The target is a DUF2442 domain-containing protein from Laribacter.

Target sequence: MTARLTQVLPLHGQRMIVGFDNGISATLWLSRVTAGMQEDFSALADPALFRSATVSDNQVVWSNGLKLSGEQLYAHARGQH

Starting nanobody, numbered sequentially along the chain: DVQLVESGGGLVQAGGSLRLSCAASGFTFSKYEMYWGRQAPGKGREWVSGIDRKSKYPAYASSVKGRFTISRDNAKNTLYLQMNNLKPEDTALYYCVKFKSNEEDESPSVGNFAYWGQGTQVTVSS

Computed backbone of the complex, before any changes:
């Protein structure tokens, strides 16, 4: 059973709570989740843009088109144990 | 022991207002970000709102933004949620929530463990 992203709550300091359909939630730092990715997430330093985060199709999506996959976010939520 | 005791729920007609309270004990309340979560019948738990230690950065789920206001009183160890313009879809058991680690801990893995209160029922009739 693959857990699917159901919610994102953007917080100050480029943190966010992510929730999944299996009941797992985690507070994640954007810098930790994006570490080592080739895409440039630096635009999310703008708090208004960061707060635009929504869940769509098992992804967190920002209004400028940046995305993070639910699978990647789930791995961070579980692998941080 | 951490205790989070919610109150202020009830039955209200659509368009009405309620103010929820959460009495916190067993930890230094002023050092922790605090949150409201909810669970509607037959659905998973949902994050509703959060507030930092000093009340500078309230956060809201898009479904409640503009209608709900989170606040805290650190002298009284109490978290609040003012809910206005309530809708039937707001019907849920509402929980006060804190994470094990405060915001001084930058390790995301420590934030996975959350303490949820017992909940207070909000029922919005159409």
């Amino acid at each position: 059973m693959t857990a699917r992203l159901t919610q994102v709550l953007p917080l100050h300091g480029q943190r966010m709570i992510v929730g999944f359909d299996n009941g797992i939630s985690a507070t994640l730092w954007l810098s930790r989740v994006t570490a080592g990715m080739q895409e440039d997430f630096s635009a999310l330093a703008d708090p208004a843009l960061f707060r635009s985060a929504t869940v769509s199709d098992n992804q967190v999506v920002w209004s400028n088109g940046l995305k993070l996959s639910g699978e990647q976010l789930y791995a961070h939520a579980r692998g941080q144990h | 022991d951490v205790q989070l005791v919610e109150s202020g729920g009830g039955l209200v007609q659509a368009g009405g207002s309620l103010r929820l309270s959460c009495a916190a004990s067993g930890f230094t309340f002023s050092k922790y970000e605090m949150y409201w979560g909810r669970q509607a019948p037959g659905k998973g738990r949902e994050w509703v709102s959060g507030i930092d230690r000093k009340s500078k950065y309230p956060a809201y789920a898009s479904s409640v933004k503009g209608r709900f206001t989170i606040s805290r009183d650190n002298a009284k160890n109490t978290l609040y949620l003012q809910m206005n313009n309530l809708k039937p879809e707001d019907t849920a058991l509402y929980y006060c929530v804190k994470f094990k680690s405060n915001e001084e801990d930058e390790s995301p893995s420590v934030g996975n463990f959350a303490y949820w209160g017992q909940g207070t029922q909000v029922t919005v009739s159409s």

All structures here are modeled, and every effect on binding is a prediction drawn from them, not a measurement.

Trial 1 introduces Tyr35Ala+Asp52Leu+Phe99Glu. In the binder, Tyr35 (CDR1) packs against target strand residues Leu11 and Ile17, Phe99 (CDR3) also meets Ile17, and Asp52 (CDR2) grazes target His12. The predicted result is a large loss in affinity. No reliable binding orientation emerges, plausibly because two aromatic rings are removed from a hydrophobic patch. The starting design remains the parent, the best design so far.

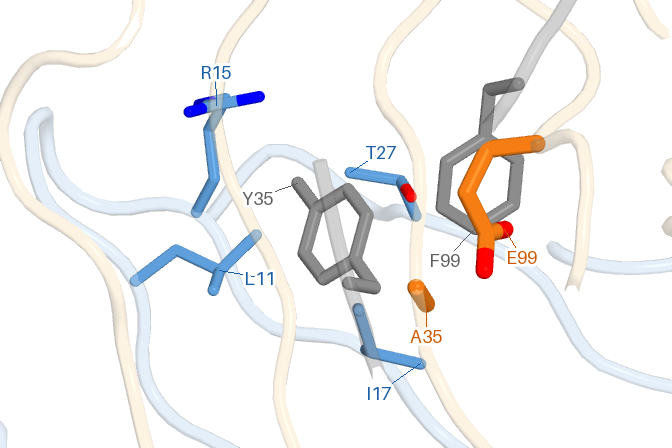
Phe99Glu and Tyr35Ala near target Leu11, Arg15, Ile17 and Thr27, with old side chains gray, new ones orange and target residues blue. Dashes in these pictures mark polar contacts in a single prediction; the text follows the consensus of the predictions, so the two can differ.

Trial 2, Gly50Asp+Gly111Met, replaces glycines in CDR2 and CDR3 that make no lasting target contact. In silico, the pair should lower affinity sharply. The complex cannot be modeled with confidence. Added bulk or charge may be responsible, but the parent's contacts offer no explanation.

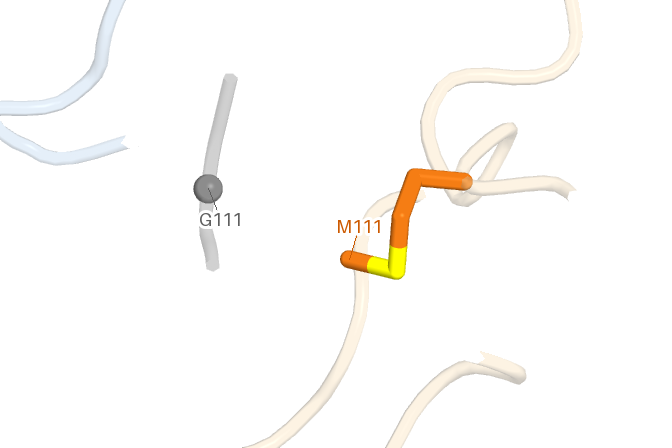
Gly111Met overlaid on the parent's pose, with no target residue close enough to draw.

Trial 3, Glu106Ile+Asn112Glu, alters CDR3, where Glu106 rests against target Trp29 and Asn112 brushes target Ser25. After these substitutions, the binder is predicted to bind more loosely. Neither new residue holds a contact, so the lost packing on Trp29 may go uncompensated.

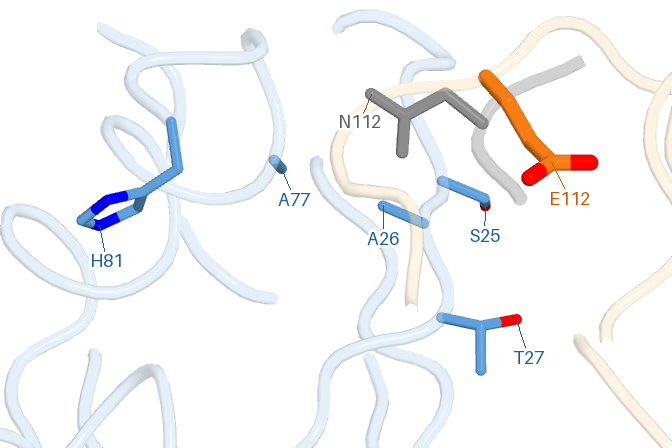
Asn112Glu with target Ser25, Ala26, Thr27, Ala77 and His81.

Trial 4 tests Ser109Gly+Asn112Phe. Besides the marginal Asn112 contact, this affects CDR3 Ser109, which packs against target Gln80 and hydrogen-bonds to its backbone. The variant's computed affinity is roughly maintained. Gly109 only skims the target, while Phe112 packs against target Ile24 and pairs backbones with Ser25. Gain and loss may cancel, and the parent is retained.

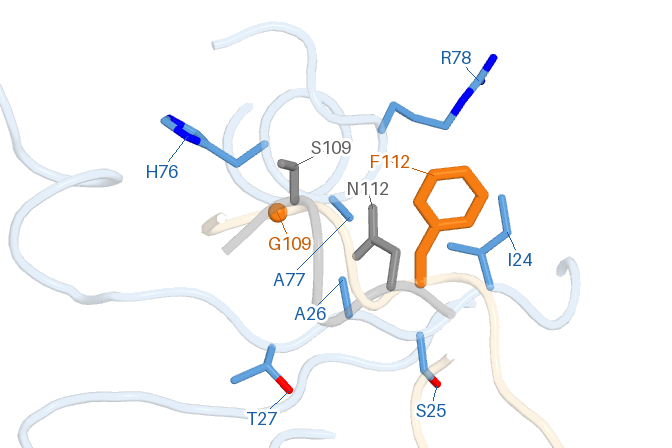
Ser109Gly and Asn112Phe with target Ile24 to Thr27 and His76 to Arg78.

Trial 5, Tyr35His+Asn112Val, replaces the ring lying on target Leu11 and Ile17 and the side chain near target Ser25. The variant shows greatly reduced binding in the model. Its placement is uncertain. Histidine is smaller and more polar than tyrosine and may cover the patch poorly, although a contribution from Val112 cannot be excluded.

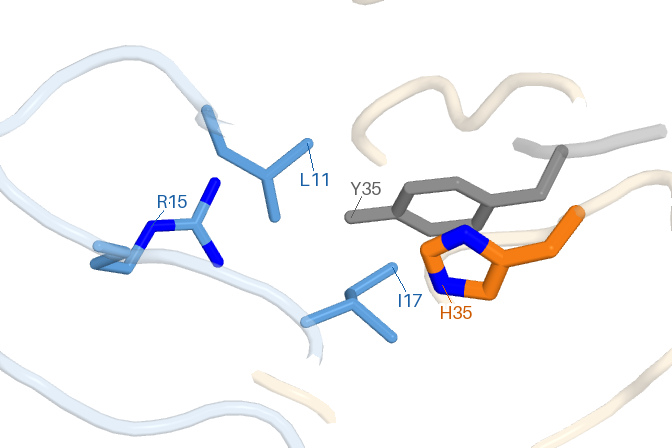
Tyr35His with target Leu11, Arg15 and Ile17.

In trial 6, Tyr35Leu+Tyr57Thr changes the same CDR1 position along with CDR2 Tyr57, which lies against target His12. Relative to the parent, predicted binding deteriorates severely. No dependable pose is found. Leucine preserves hydrophobicity, so ring shape may matter at position 35, but both tyrosines are lost together.

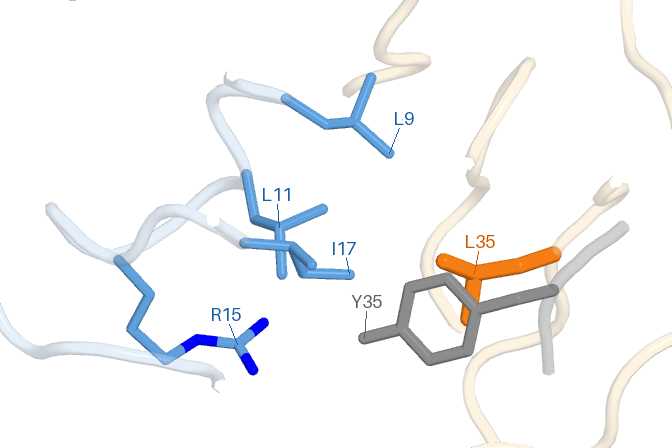
Tyr35Leu with target Leu9, Leu11, Arg15 and Ile17.

Trial 7 combines Tyr57Leu+Pro108Gln+Asn112Gln. Tyr57 contacts target His12, CDR3 Pro108 packs against target Trp29 and Arg32, and Asn112 lightly touches target Ser25. The calculation points to a loss in affinity. Leu57 still meets His12, but both glutamines make only glancing contacts. Binder Glu33 gains a hydrogen bond to His12 and binder Val110 reaches target Gly79, apparently too little to offset the loss of the proline's packing and the tyrosine ring.

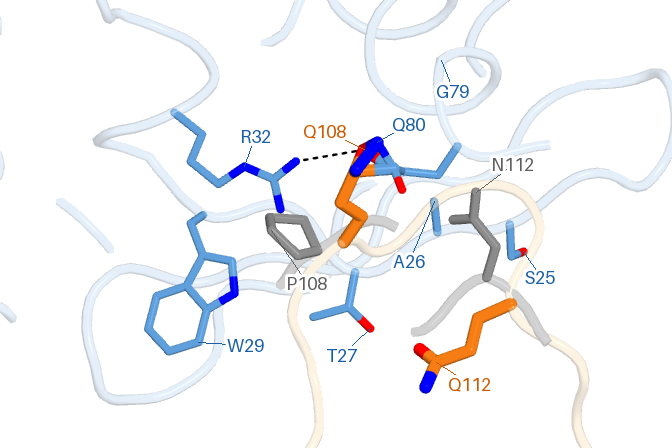
Pro108Gln and Asn112Gln with target Ser25 to Thr27, Trp29, Arg32, Gly79 and Gln80.

Trial 8, Tyr57Asp+Ser109Glu, puts acids in place of residues contacting target His12 and Gln80, respectively. In silico, this should lower affinity. Asp57 stays against His12, joined by binder Asp52, while Glu109 loses the Gln80 hydrogen bond and merely brushes target Gly79 and His81. Neither new acid forms a salt bridge, which may leave the cost of shedding water unpaid.

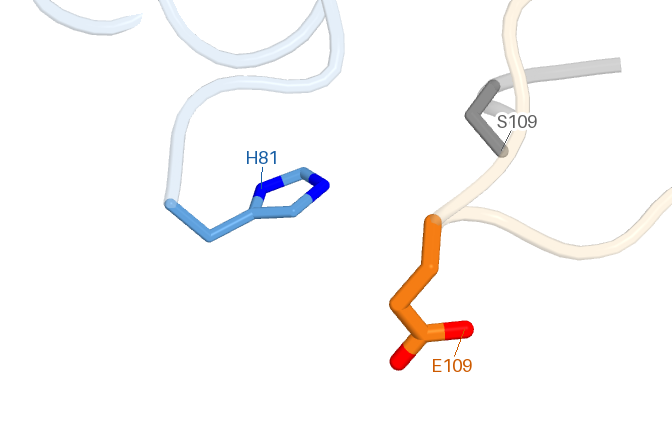
Ser109Glu near target His81, with the parent overlaid on the new pose.

Trial 9, Gly50Asp+Asp52Thr, changes CDR2, where Gly50 has no stable contact and Asp52 just reaches target His12. The binder is then expected to bind far more loosely. As in trial 2, no credible pose results, casting suspicion on the shared Asp50.

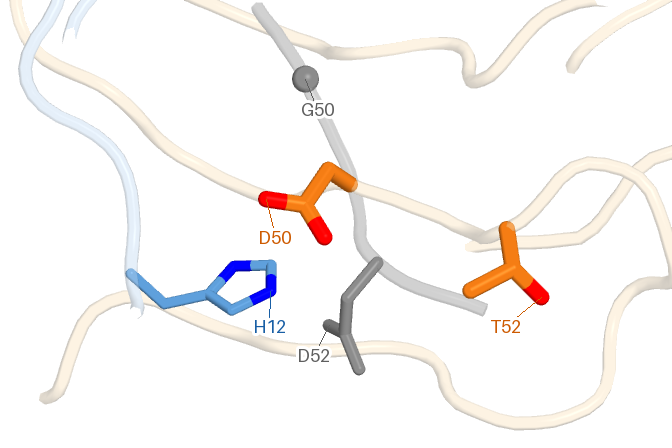
Gly50Asp and Asp52Thr with target His12.

Trial 10, Gly50Leu+Glu103Tyr, replaces that same glycine and a CDR3 glutamate that grazes target Arg15. The variant's predicted affinity decreases. Leu50 packs against target Leu11 and Tyr103 against Arg15 and Trp29, but the binder shifts and its Phe99 leaves target Ile17. Together with the aspartate results, this suggests that position 50 has little room for a side chain.

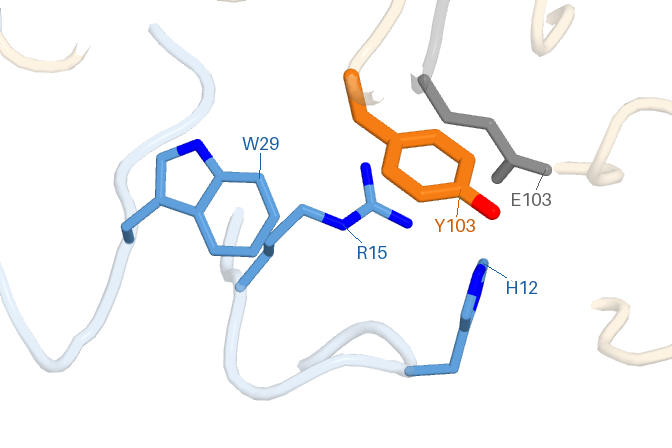
Glu103Tyr with target His12, Arg15 and Trp29.

Trial 11 introduces Tyr35Arg+Ala59Gly. Tyr35 covers target Leu11 and Ile17, while CDR2 Ala59 skims target Pro10 and Leu11. The variant shows much weaker computed binding. Its orientation is unresolved. A positive charge probably suits neither the hydrophobic patch nor nearby target Arg15.

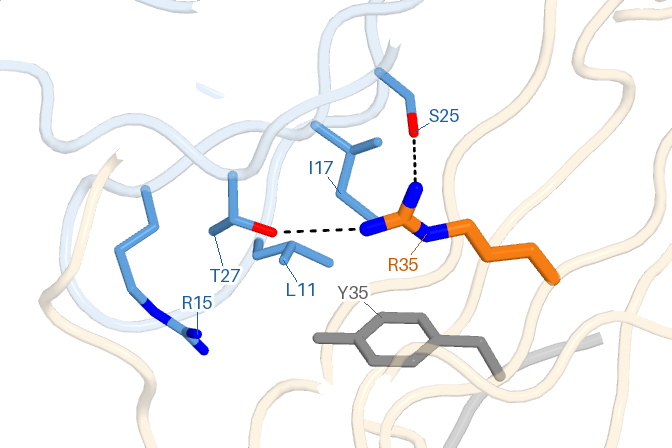
Tyr35Arg with target Leu11, Arg15, Ile17, Ser25 and Thr27.

Trial 12, Glu106Ile+Ser109Asn, replaces the CDR3 residues contacting target Trp29 and Gln80. Relative to the parent, predicted binding improves. Ile106 only brushes Trp29 and Asn109 only brushes target Arg32, so the contacts do not explain the gain. Ile106 also appeared in the less favorable trial 3, so its effect cannot be judged apart from its partner. This variant becomes the parent.

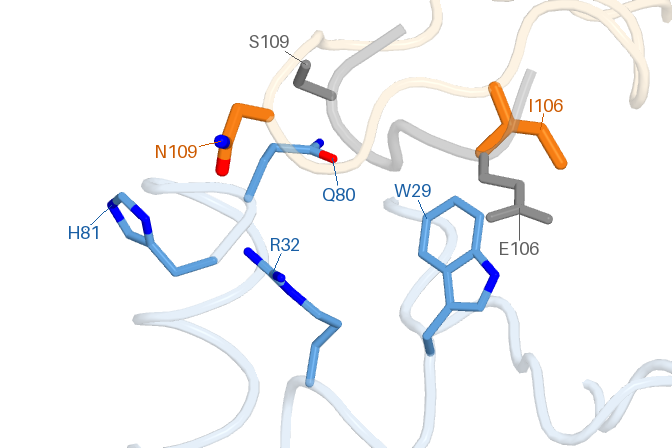
Ser109Asn and Glu106Ile with target Trp29, Arg32, Gln80 and His81, the previous parent overlaid on the new pose.

Trial 13, Tyr57Val+Phe99Arg, replaces the rings on target His12 and Ile17. The prediction is a loss in affinity. Val57 keeps the His12 contact, and Arg99 hydrogen-bonds to target Thr27 but sits near the like charge of target Arg15. The binder shifts, bringing its Ala59 onto target Leu9 and Leu11 and pulling its Tyr35 off Leu11. Repulsion and disturbed hydrophobic packing are plausible causes.

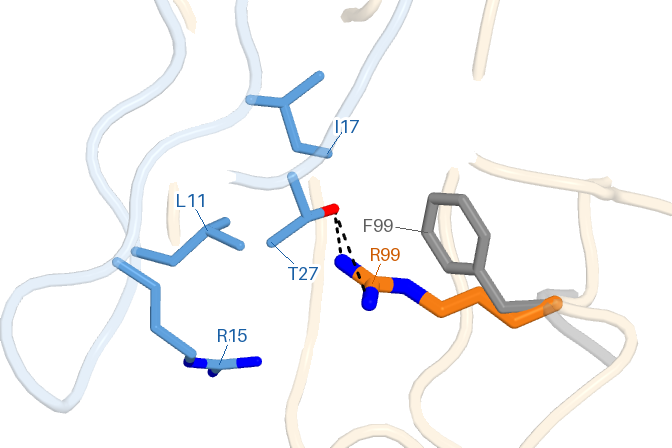
Phe99Arg with target Leu11, Arg15, Ile17 and Thr27.

Trial 14 tests Ala59Phe+Val110Ala. Ala59 lightly touches target Leu9 to Leu11, and CDR3 Val110 grazes target Gln80. In silico, the pair should lower affinity substantially. Phe59 packs along the target strand from Leu9 to His12, while Ala110 makes no persistent contact. The ring may crowd the strand, or the valine may matter more than it appears to; the contacts do not settle this.

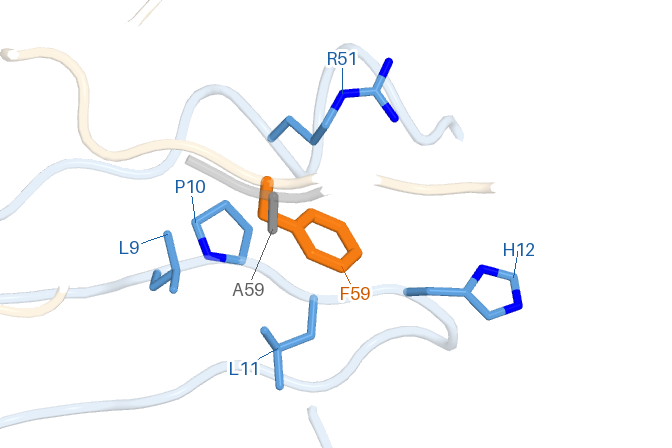
Ala59Phe with target Leu9, Pro10, Leu11, His12 and Arg51.

Trial 15 combines Asp105Glu+Val110Leu+Gly111Phe in CDR3. Asp105 has no regular target contact, and the other two only skim target Gln80. After these substitutions, the binder is predicted to bind more tightly. The pose shifts: Leu110 packs against target Ile17, Ser25 and Ala26 and pairs backbones with Ser25, Phe111 covers target Gly23 and Ser25, and Glu105 grazes target Thr27.

Elsewhere in the binder, Glu104 meets target Trp29, and framework Lys65 trades its proximity to the positive charge of target Arg51 for a hydrogen bond to that residue's backbone. Framework Trp47 loses its packing on target Gln7 and Ser25. The larger hydrophobic side chains probably help seat CDR3 along the target strand, though no substitution is tested alone. The variant becomes the parent.

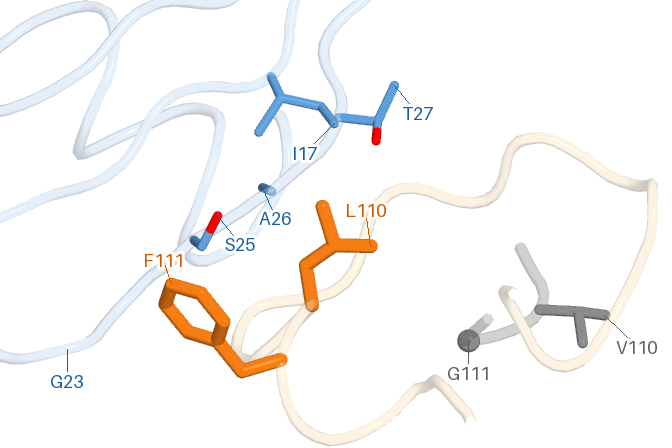
Val110Leu and Gly111Phe with target Ile17, Gly23, Ser25, Ala26 and Thr27, the previous parent overlaid on the new pose.

Trial 16, Glu103Gly+Glu104Gly, removes two CDR3 side chains. Glu103 now has no sustained target contact, while Glu104 packs against target Trp29. The variant's computed affinity increases. Gly103 remains uninvolved, but the backbones of Gly104 and binder Ile106 hydrogen-bond to target Thr27. Binder Glu105 and Ser107 also pack against target Leu28 and Ala77, respectively. The glycines may let the loop bend closer to the strand while reducing its crowded negative charge. Both are kept.

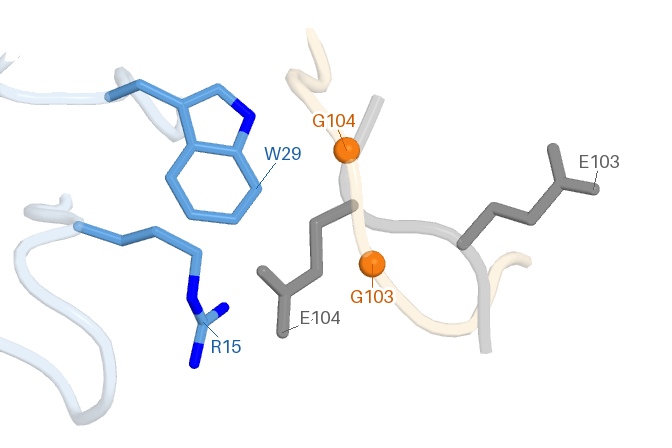
Glu104Gly and Glu103Gly with target Arg15 and Trp29.

The best design overall carries Glu103Gly+Glu104Gly+Asp105Glu+Glu106Ile+Ser109Asn+Val110Leu+Gly111Phe, all in CDR3. Its interface is modeled with confidence, and it is predicted to bind far better than the starting design.

Final sequence: DVQLVESGGGLVQAGGSLRLSCAASGFTFSKYEMYWGRQAPGKGREWVSGIDRKSKYPAYASSVKGRFTISRDNAKNTLYLQMNNLKPEDTALYYCVKFKSNGGEISPNLFNFAYWGQGTQVTVSS

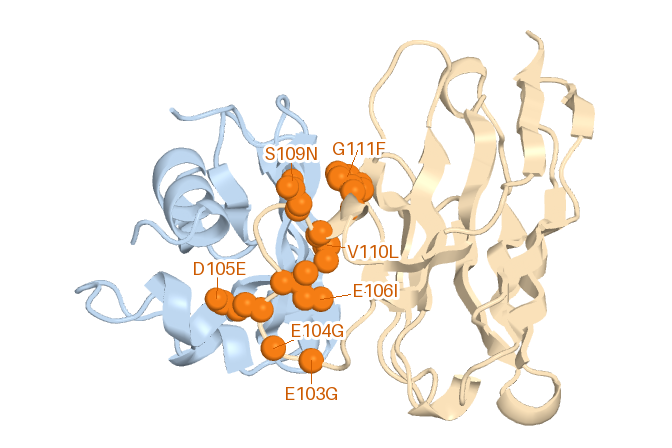
The final complex, with the target pale blue, the binder pale orange and side chains that differ from the start as orange spheres.

The predictions favor aromatic cover for the target's hydrophobic strand face: binder Tyr35 on Leu11 and Ile17, Phe99 on Ile17, Trp47 on Leu9 and Ile17, and Tyr57 on Leu11, His12 and Arg51. Every variant replacing Tyr35, Tyr57 or Phe99 fares worse, although each carries other substitutions. Acidic side chains suit positions where they meet a target arginine, as binder Glu33 does with Arg15 and Glu105 with Arg32.

The models also favor a CDR3 that runs along the target strand from Ile24 to Trp29. Binder Gly104 and Ile106 bond through their backbones to target Thr27, and Pro108 and Leu110 to target Ser25, while Ser107 hydrogen-bonds to the backbone of target Ala77. This arrangement appears to suit glycines at binder positions 103 and 104 and large hydrophobic side chains at 110 and 111.

The features to avoid, on these predictions, are charge at binder positions 35 and 99, added bulk or charge at Gly50, and probably replacement of Ala59. New contacts that displace the existing aromatic packing are not expected to repay what they cost.